Mutating an antibody against a Bacillota adhesin domain-containing protein

The target was an adhesin domain-containing protein from Bacillota, possibly a single domain of it: MIDGNYNVILKTPMGAKKGELHLEATNDVLTGNITVGGKGTALENGTVSGDNFSFSGSLKSALGNITYDCSGTVEENALVATVKTKKGNFQLKGNRK

The starting antibody Fv, numbered sequentially along each chain, was: VH: QVQLQQPGAELVMPGASVKLSCKASGYTFTDSLMHWVKQRPGEGLEWIGEIYVEDDIRNDNQKFKGKATLTVDKSSSTAYMQLSSLTSEDSAVYYCAREDVNSLRGDFMDYWGQGTSVTVSS VL: DIQMTQSPSSLSASLGGKVTITCKASQDINKFLAWYQHKPGKGPRLLIHYASRLQPGIPSRFSGSGSGRDYSFSISNLEPVDIATYYCLQYQLGATFGAGTKLELK

Structure prediction before any mutation:
């Protein structure tokens, strides 16, 4: 079951940023939210298949919206994902709370 | 004034385990990741893995899965790496290195210990 | 896994000269690349991160550049203190060191 709350670390050009990820699966649809650096947003277009998940979204900044696609896996308590953006791909790692 | 203290040497028997320590001072230990790096004699540097101190989030080099186990003790500001089932291939210098989560420069492993020389006797 | 190909494996250069070391990644690492100096008996020293950002206290004769898969590192006006082994490190996905470049003076 992928559902839960995760403490996460996102590796960015501005350093490692801590955050939180909330996942709720209903059949093959994934919903929830992600907060990084104190900025949070709901997940969009979320899907789940077994231990694999994906979702997308955008983060607002002073320089405009930055869109991303995130995909990864959860094995028991560990989460591993890649966040793809126009500015590059960033590693997201986490553990269940 | 950041310091990472490591013991200078460990002599161990084949098949045993050893637990290497890295005591941190001069910064907020829980606002960091601790990395471990291996160097065999005459060879280059090899990354073993990392652990985020606050939440125990690990990212291990798959080559060392089952060999190295990373842990932390927040109360003593000490990171540990346990090496299991030691062989002569594990004879190396092992470094710890920190990554500061609060750095706005985005530094990676910026401060390093002096390394622990592990010798696995035959 | 991301592979790092560092060239050359060794260099001989004259005082006051310039050397260039290259690293090629097996995939795009988006400038998540660092350069380290390593002298025997000491921990490695971070010189450059994010391909080109010089660490505080590192002399400006050290420089780095690159993007995508291809990165380079240069030392100008070589001094005796620069005798060391130099490593690139990708940190886009986990971390992978290059094989290193041993720098010697002629």

All structures here were computed, and every effect reflects how a prediction model rated the interface, not a measurement.

The first mutant, heavy-chain I57Y, came out far behind the starting design in the prediction. In CDR-H2, Ile57 had rested against the target's Asn7, Val8, Lys93, Gly94 and Asn95, bridging two strands. With tyrosine there, the model could not place the antibody reliably. The long, rigid ring was probably too large for a spot that suited a compact branched side chain.

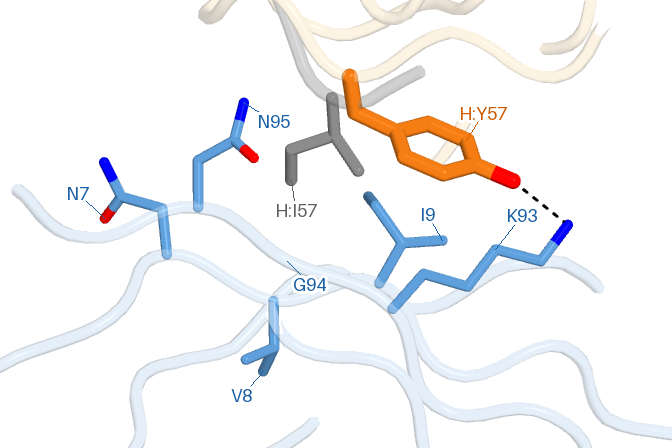
Heavy-chain I57Y near target Asn7, Val8, Ile9 and Lys93 to Asn95, with the old side chain gray, the new one orange and the target's residues blue. Each close-up shows one of several predicted models, with close polar atoms joined by dashes; a bond that most other predictions lack is treated as absent in the text.

With heavy-chain N102D, in CDR-H3, computed binding went up. Asn102 had made no steady contact. Asp102 formed a backbone-to-backbone hydrogen bond with the target's Ala16, lay against Lys17 and hydrogen-bonded to the backbone of Lys18, while neighboring heavy-chain Val101 gained contact with target Ile9. A negative charge beside two lysines may have helped settle the loop along this strand. The mutant became the best design so far.

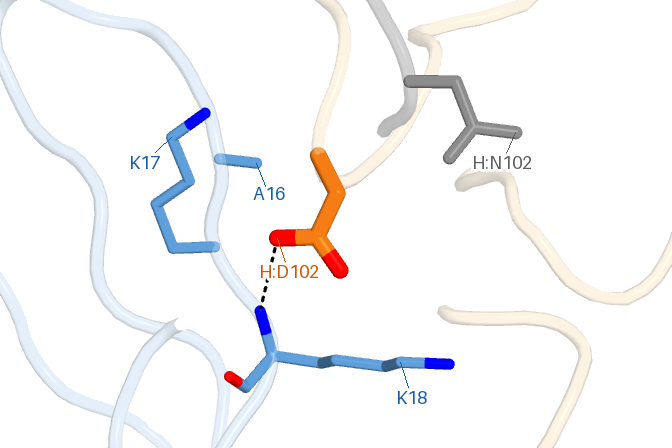
Heavy-chain N102D beside target Ala16, Lys17 and Lys18.

Light-chain N30F left predicted binding about the same. In CDR-L1, Asn30 had only grazed the target's Gly88 and Asn89, and phenylalanine leaned on both more fully. A glycine and a polar asparagine offer an aromatic ring little greasy surface, which may be why the extra contact brought no gain. Asn30 stayed.

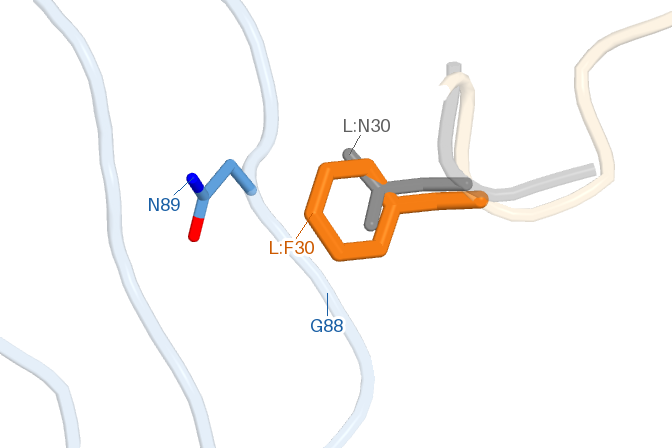
Heavy-chain and light-chain edits share the same view style, here showing light-chain N30F beside target Gly88 and Asn89.

Heavy-chain V101P was predicted to be severely damaging. Val101 had sat against the target's Ile9 and Ala16, a natural pairing of nonpolar side chains, and the proline mutant yielded no trustworthy complex. Proline restricts the backbone and removes its amide hydrogen, so it may have distorted CDR-H3 right next to the hydrogen bonds of Asp102.

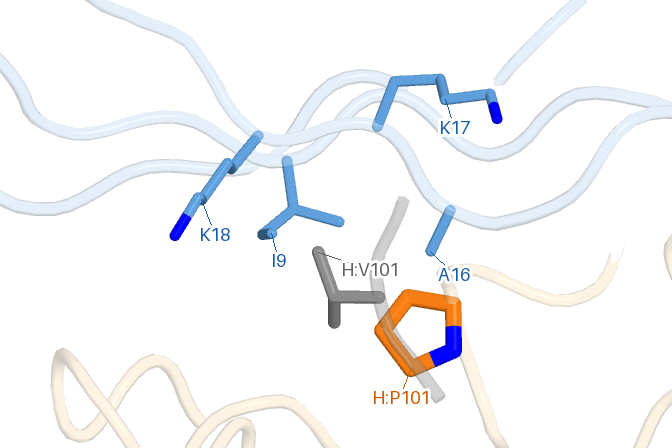
Heavy-chain V101P with target Ile9, Ala16, Lys17 and Lys18.

Predicted binding was far weaker for heavy-chain Y52R. The ring of Tyr52, in CDR-H2, had covered the target's Ile9, whereas the arginine mutant found no convincing binding position. A flexible, charged side chain is a poor substitute for a flat ring against isoleucine, and its positive charge may also have been unwelcome near target Lys18.

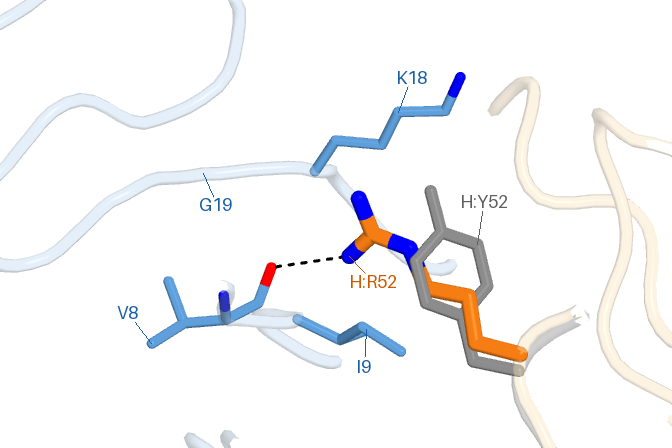
Heavy-chain Y52R with target Val8, Ile9, Lys18 and Gly19.

Heavy-chain D55N came out ahead in the prediction. Asp55, in CDR-H2, had touched and hydrogen-bonded to the target's Asn7 and made a backbone hydrogen bond with Asn95. Asn55 kept everything except the hydrogen bond to Asn7, so the contacts did not explain the gain. Possibly a neutral amide was easier to tuck against the target than a charged carboxylate. It joined N102D in the best design so far.

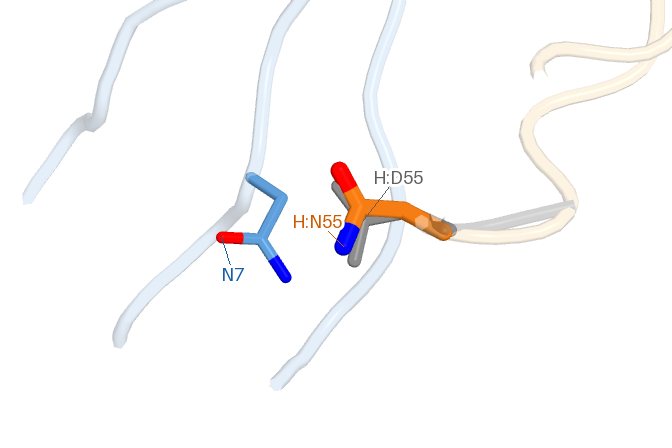
Heavy-chain D55N beside target Asn7.

Computed binding went down with heavy-chain G106N. Gly106, in CDR-H3, had just brushed the target's Met14 and Gly15. Asparagine reached further, hydrogen-bonding to the backbone of Pro13 and pressing against Met14, yet the glycine version remained ahead. The loop may have needed glycine's small size or its backbone freedom more than it needed new contacts.

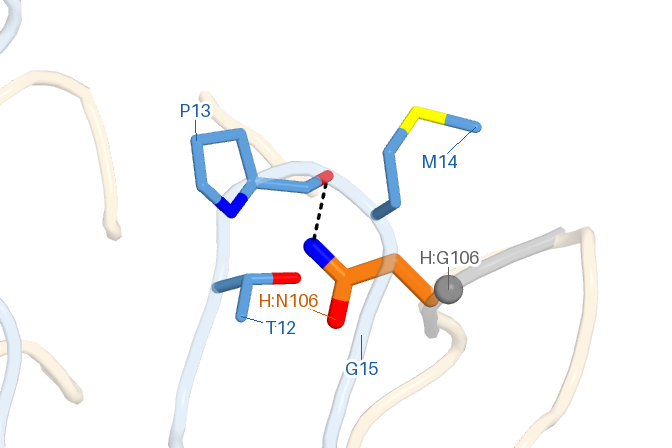
Heavy-chain G106N along target Thr12, Pro13, Met14 and Gly15.

Light-chain N30F was tried again, now with D55N in place, and was predicted to be neutral. As before, the ring turned a glancing contact with the target's Gly88 and Asn89 into a fuller one. Covering this patch had now made no clear difference in two backgrounds, and the mutation was left out.

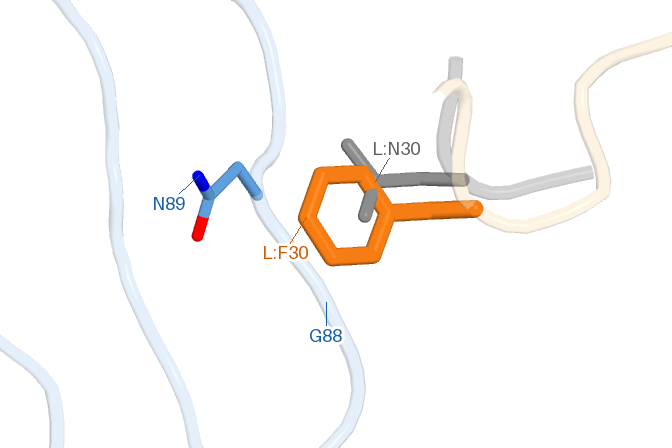
Light-chain N30F, in the D55N background, with target Gly88 and Asn89.

Heavy-chain D56N was predicted to be tolerated, with no clear gain. Both aspartate and asparagine at this CDR-H2 position made a backbone hydrogen bond with the target's Asn95. Because that bond did not rely on the binder's side chain, it made sense that removing the charge mattered little. Asp56 was kept.

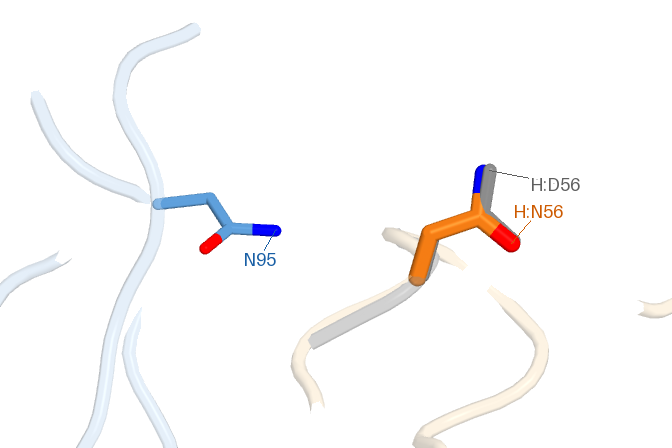
Heavy-chain D56N beside target Asn95.

Predicted binding was stronger with light-chain F32M. Phe32, in CDR-L1, had contacted the target's Lys11, Thr12, Pro13 and Phe90. Methionine kept the last three, while light-chain Arg53 lost its hydrogen bond to the Pro13 backbone. Fewer contacts do not account for an improvement, but a flexible nonpolar side chain may have fitted between Pro13 and Phe90 more comfortably than a rigid ring. F32M was added to the best design so far.

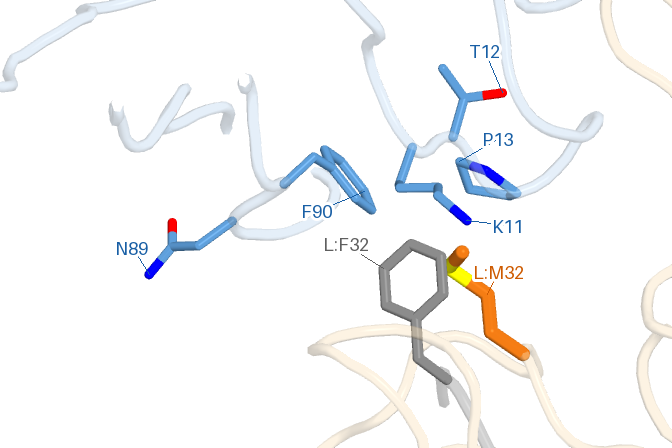
Light-chain F32M among target Lys11, Thr12, Pro13, Asn89 and Phe90.

Heavy-chain E99I sent computed binding sharply down. Glu99, in CDR-H3, had formed a salt bridge with the target's Lys11, and isoleucine made no lasting contact. Gains elsewhere did not compensate: heavy-chain Asp102 met target Lys18, light-chain Arg53 met Met14, and light-chain Tyr91 hydrogen-bonded to the Pro13 backbone. A branched, nonpolar residue may have been a poor neighbor for the lysine's charge, or may have altered the base of the loop.

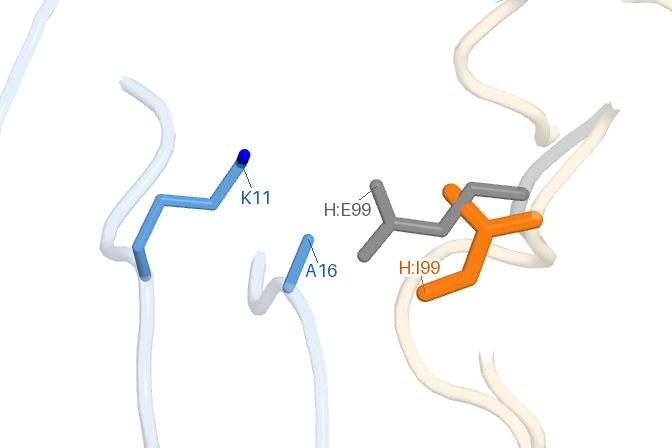
Heavy-chain E99I with target Lys11 and Ala16.

The prediction put heavy-chain F108L about level with the best design so far. Phe108, in CDR-H3, had skimmed the target's Lys11, and leucine skimmed Gly15 instead. Nearby, heavy-chain Leu33 and Val101 gained contacts with target Ala16 and Lys17 respectively, and Glu99 hydrogen-bonded to the Ala16 backbone. Either nonpolar residue seemed adequate at this marginal position, and Phe108 stayed.

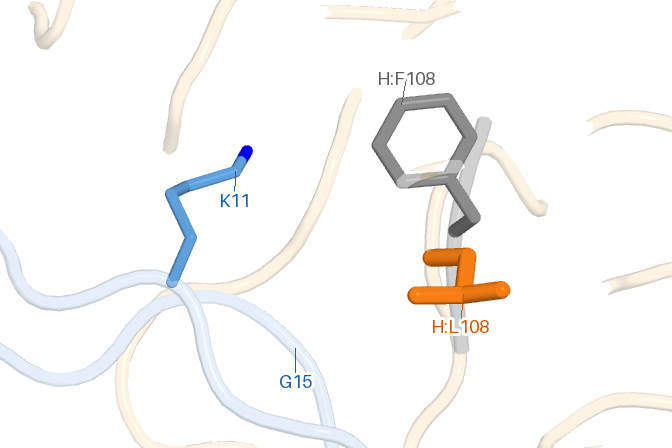
Heavy-chain F108L with target Lys11 and Gly15.

Computed binding hardly moved with heavy-chain N55H, which was not kept. Histidine preserved the contact with the target's Asn7 and the backbone hydrogen bond with Asn95, and added a hydrogen bond to Asn7. Aspartate had made that bond too, so it did not appear to be decisive. What asparagine and histidine shared was polarity without a negative charge.

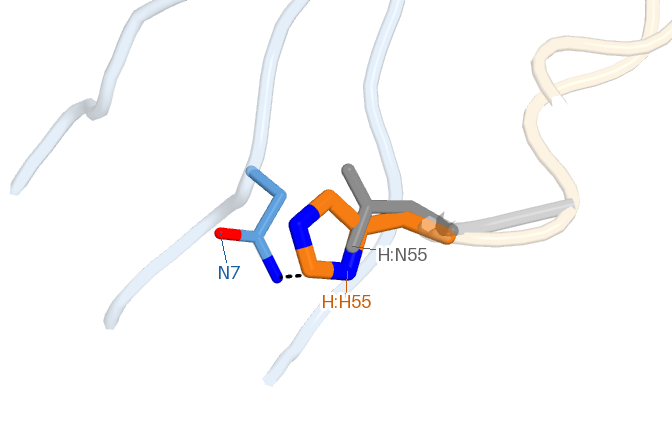
Heavy-chain N55H beside target Asn7.

Heavy-chain Y52N fell far behind in the prediction. Tyrosine's contact with the target's Ile9 gave way to a complex the model could not settle on. Asparagine is short and uncharged, unlike arginine, yet it fared similarly, suggesting that the common problem was the loss of the ring over Ile9.

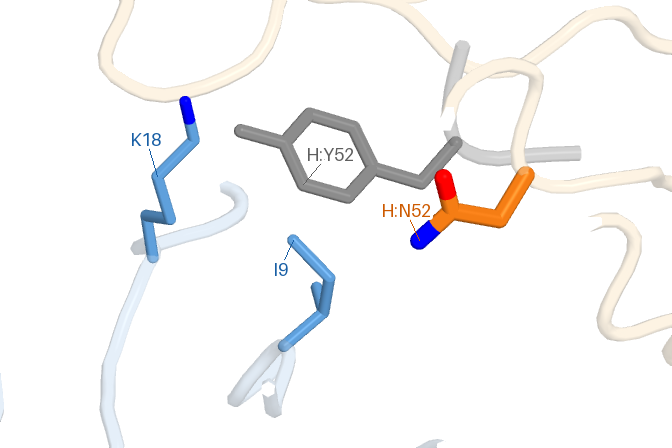
Heavy-chain Y52N with target Ile9 and Lys18.

Light-chain L93I, in CDR-L3, made no real difference to predicted binding. Leucine and isoleucine each made only slight contact with the target's Gln91, although the mutant gained a backbone hydrogen bond from light-chain Gly94 to that residue. Swapping similar side chains at the rim apparently changed too little to matter, and Leu93 remained.

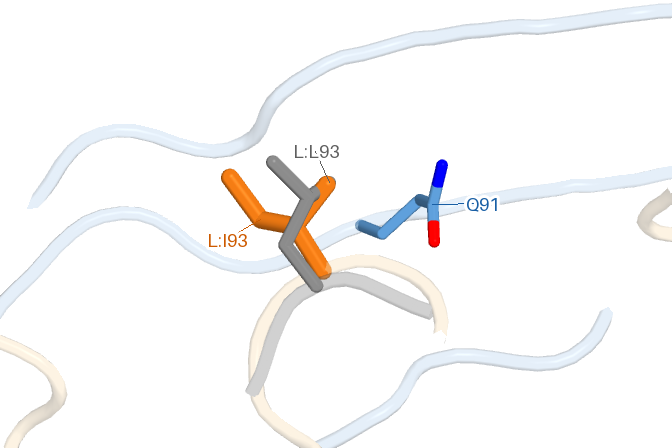
Light-chain L93I beside target Gln91.

For heavy-chain E99Q, computed binding held steady. The salt bridge to the target's Lys11 disappeared, Gln99 only grazed Ala16, and light-chain Gly94 again gained its backbone hydrogen bond to target Gln91. The missing salt bridge alone was therefore unlikely to explain the large drop with isoleucine. A polar side chain shaped like glutamate seemed sufficient, perhaps because heavy-chain Glu50 was also available to pair with Lys11. Glu99 was retained.

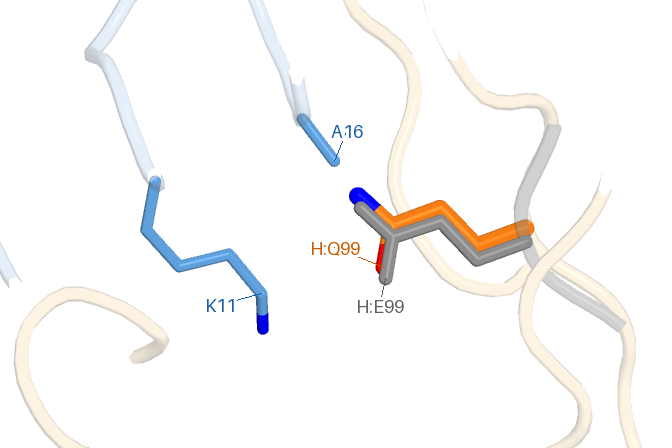
Heavy-chain E99Q with target Lys11 and Ala16.

Heavy-chain I57L weakened predicted binding. Leucine still met the target's Lys93, Gly94 and Asn95, but traded Asn7 and Val8 for Ile9. Heavy-chain Asn55 also lost its contact with Asn7, and Asp56 its backbone hydrogen bond to Asn95. Since leucine and isoleucine are the same size, the position of the branch probably mattered for seating CDR-H2.

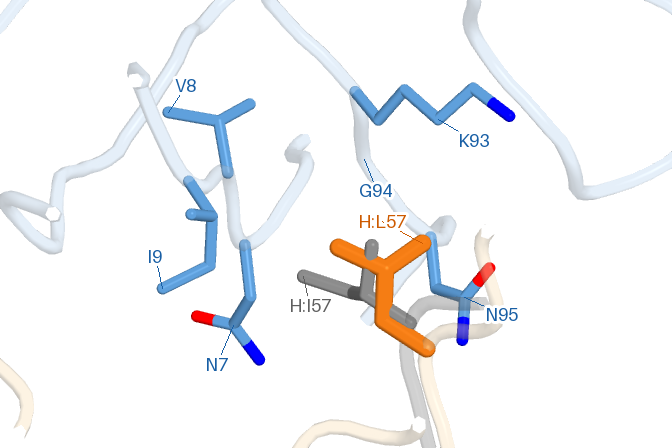
Heavy-chain I57L with target Asn7, Val8, Ile9, Lys93, Gly94 and Asn95.

Heavy-chain Y52H was predicted to be tolerated, without displacing the best design so far. Histidine lay against the target's Ile9 as tyrosine had. Heavy-chain Glu54 gained a salt bridge with target Lys18, while Val101 lost touch with Ile9. Set beside the arginine and asparagine mutants, this suggested that position 52 needed a flat aromatic ring, though not necessarily tyrosine's.

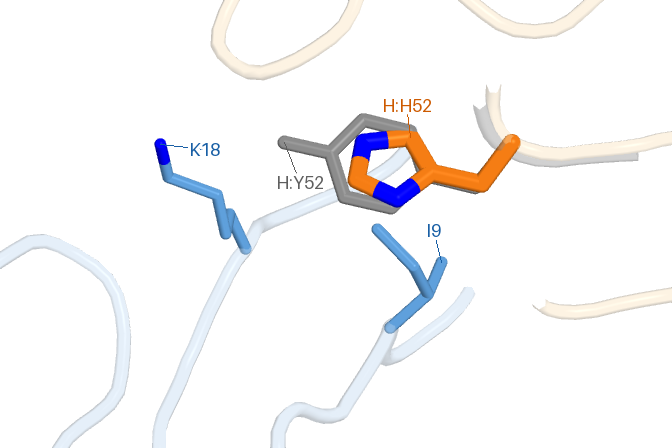
Heavy-chain Y52H with target Ile9 and Lys18.

The best design overall carried heavy-chain D55N/N102D and light-chain F32M. Its predicted binding was far stronger than that of the starting design, and its interface was modelled with confidence.

Its sequence was: VH: QVQLQQPGAELVMPGASVKLSCKASGYTFTDSLMHWVKQRPGEGLEWIGEIYVENDIRNDNQKFKGKATLTVDKSSSTAYMQLSSLTSEDSAVYYCAREDVDSLRGDFMDYWGQGTSVTVSS VL: DIQMTQSPSSLSASLGGKVTITCKASQDINKMLAWYQHKPGKGPRLLIHYASRLQPGIPSRFSGSGSGRDYSFSISNLEPVDIATYYCLQYQLGATFGAGTKLELK

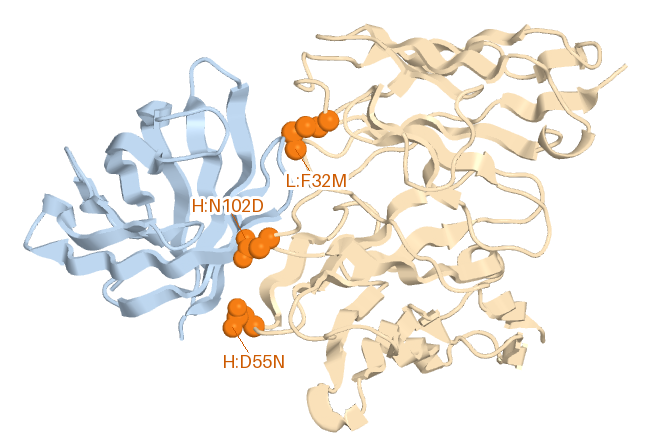
The whole final complex, with the target pale blue, the binder pale orange and the side chains that differ from the start as orange spheres.

Against this target, the predictions favored close-fitting side chains across the strands: an aromatic ring at heavy-chain 52 and valine at 101 against target Ile9, and isoleucine at 57 spanning Asn7, Val8 and Lys93 to Asn95. They favored a neutral polar residue at heavy-chain 55, aspartate at 102 along target Ala16 to Lys18, glutamate or glutamine at 99 near Lys11, and glycine at 106. At light-chain 32, methionine was preferred to phenylalanine against target Pro13 and Phe90.

Other contacts in the final model went untested. Heavy-chain Glu50 paired with target Lys11, heavy-chain Asn59 hydrogen-bonded to Gln91 and Lys93, light-chain Tyr50 lay against Pro13, and light-chain Gln92 bonded to the Asn89 backbone.

The swaps tried at light-chain 30 and 93 and heavy-chain 56 and 108 made little computed difference. In the heavy chain, the predictions argued against losing the ring at 52, enlarging or rebranching 57, and placing isoleucine at 99, proline at 101 or asparagine at 106. They tended to favor a suitable shape and polarity over simply adding contacts.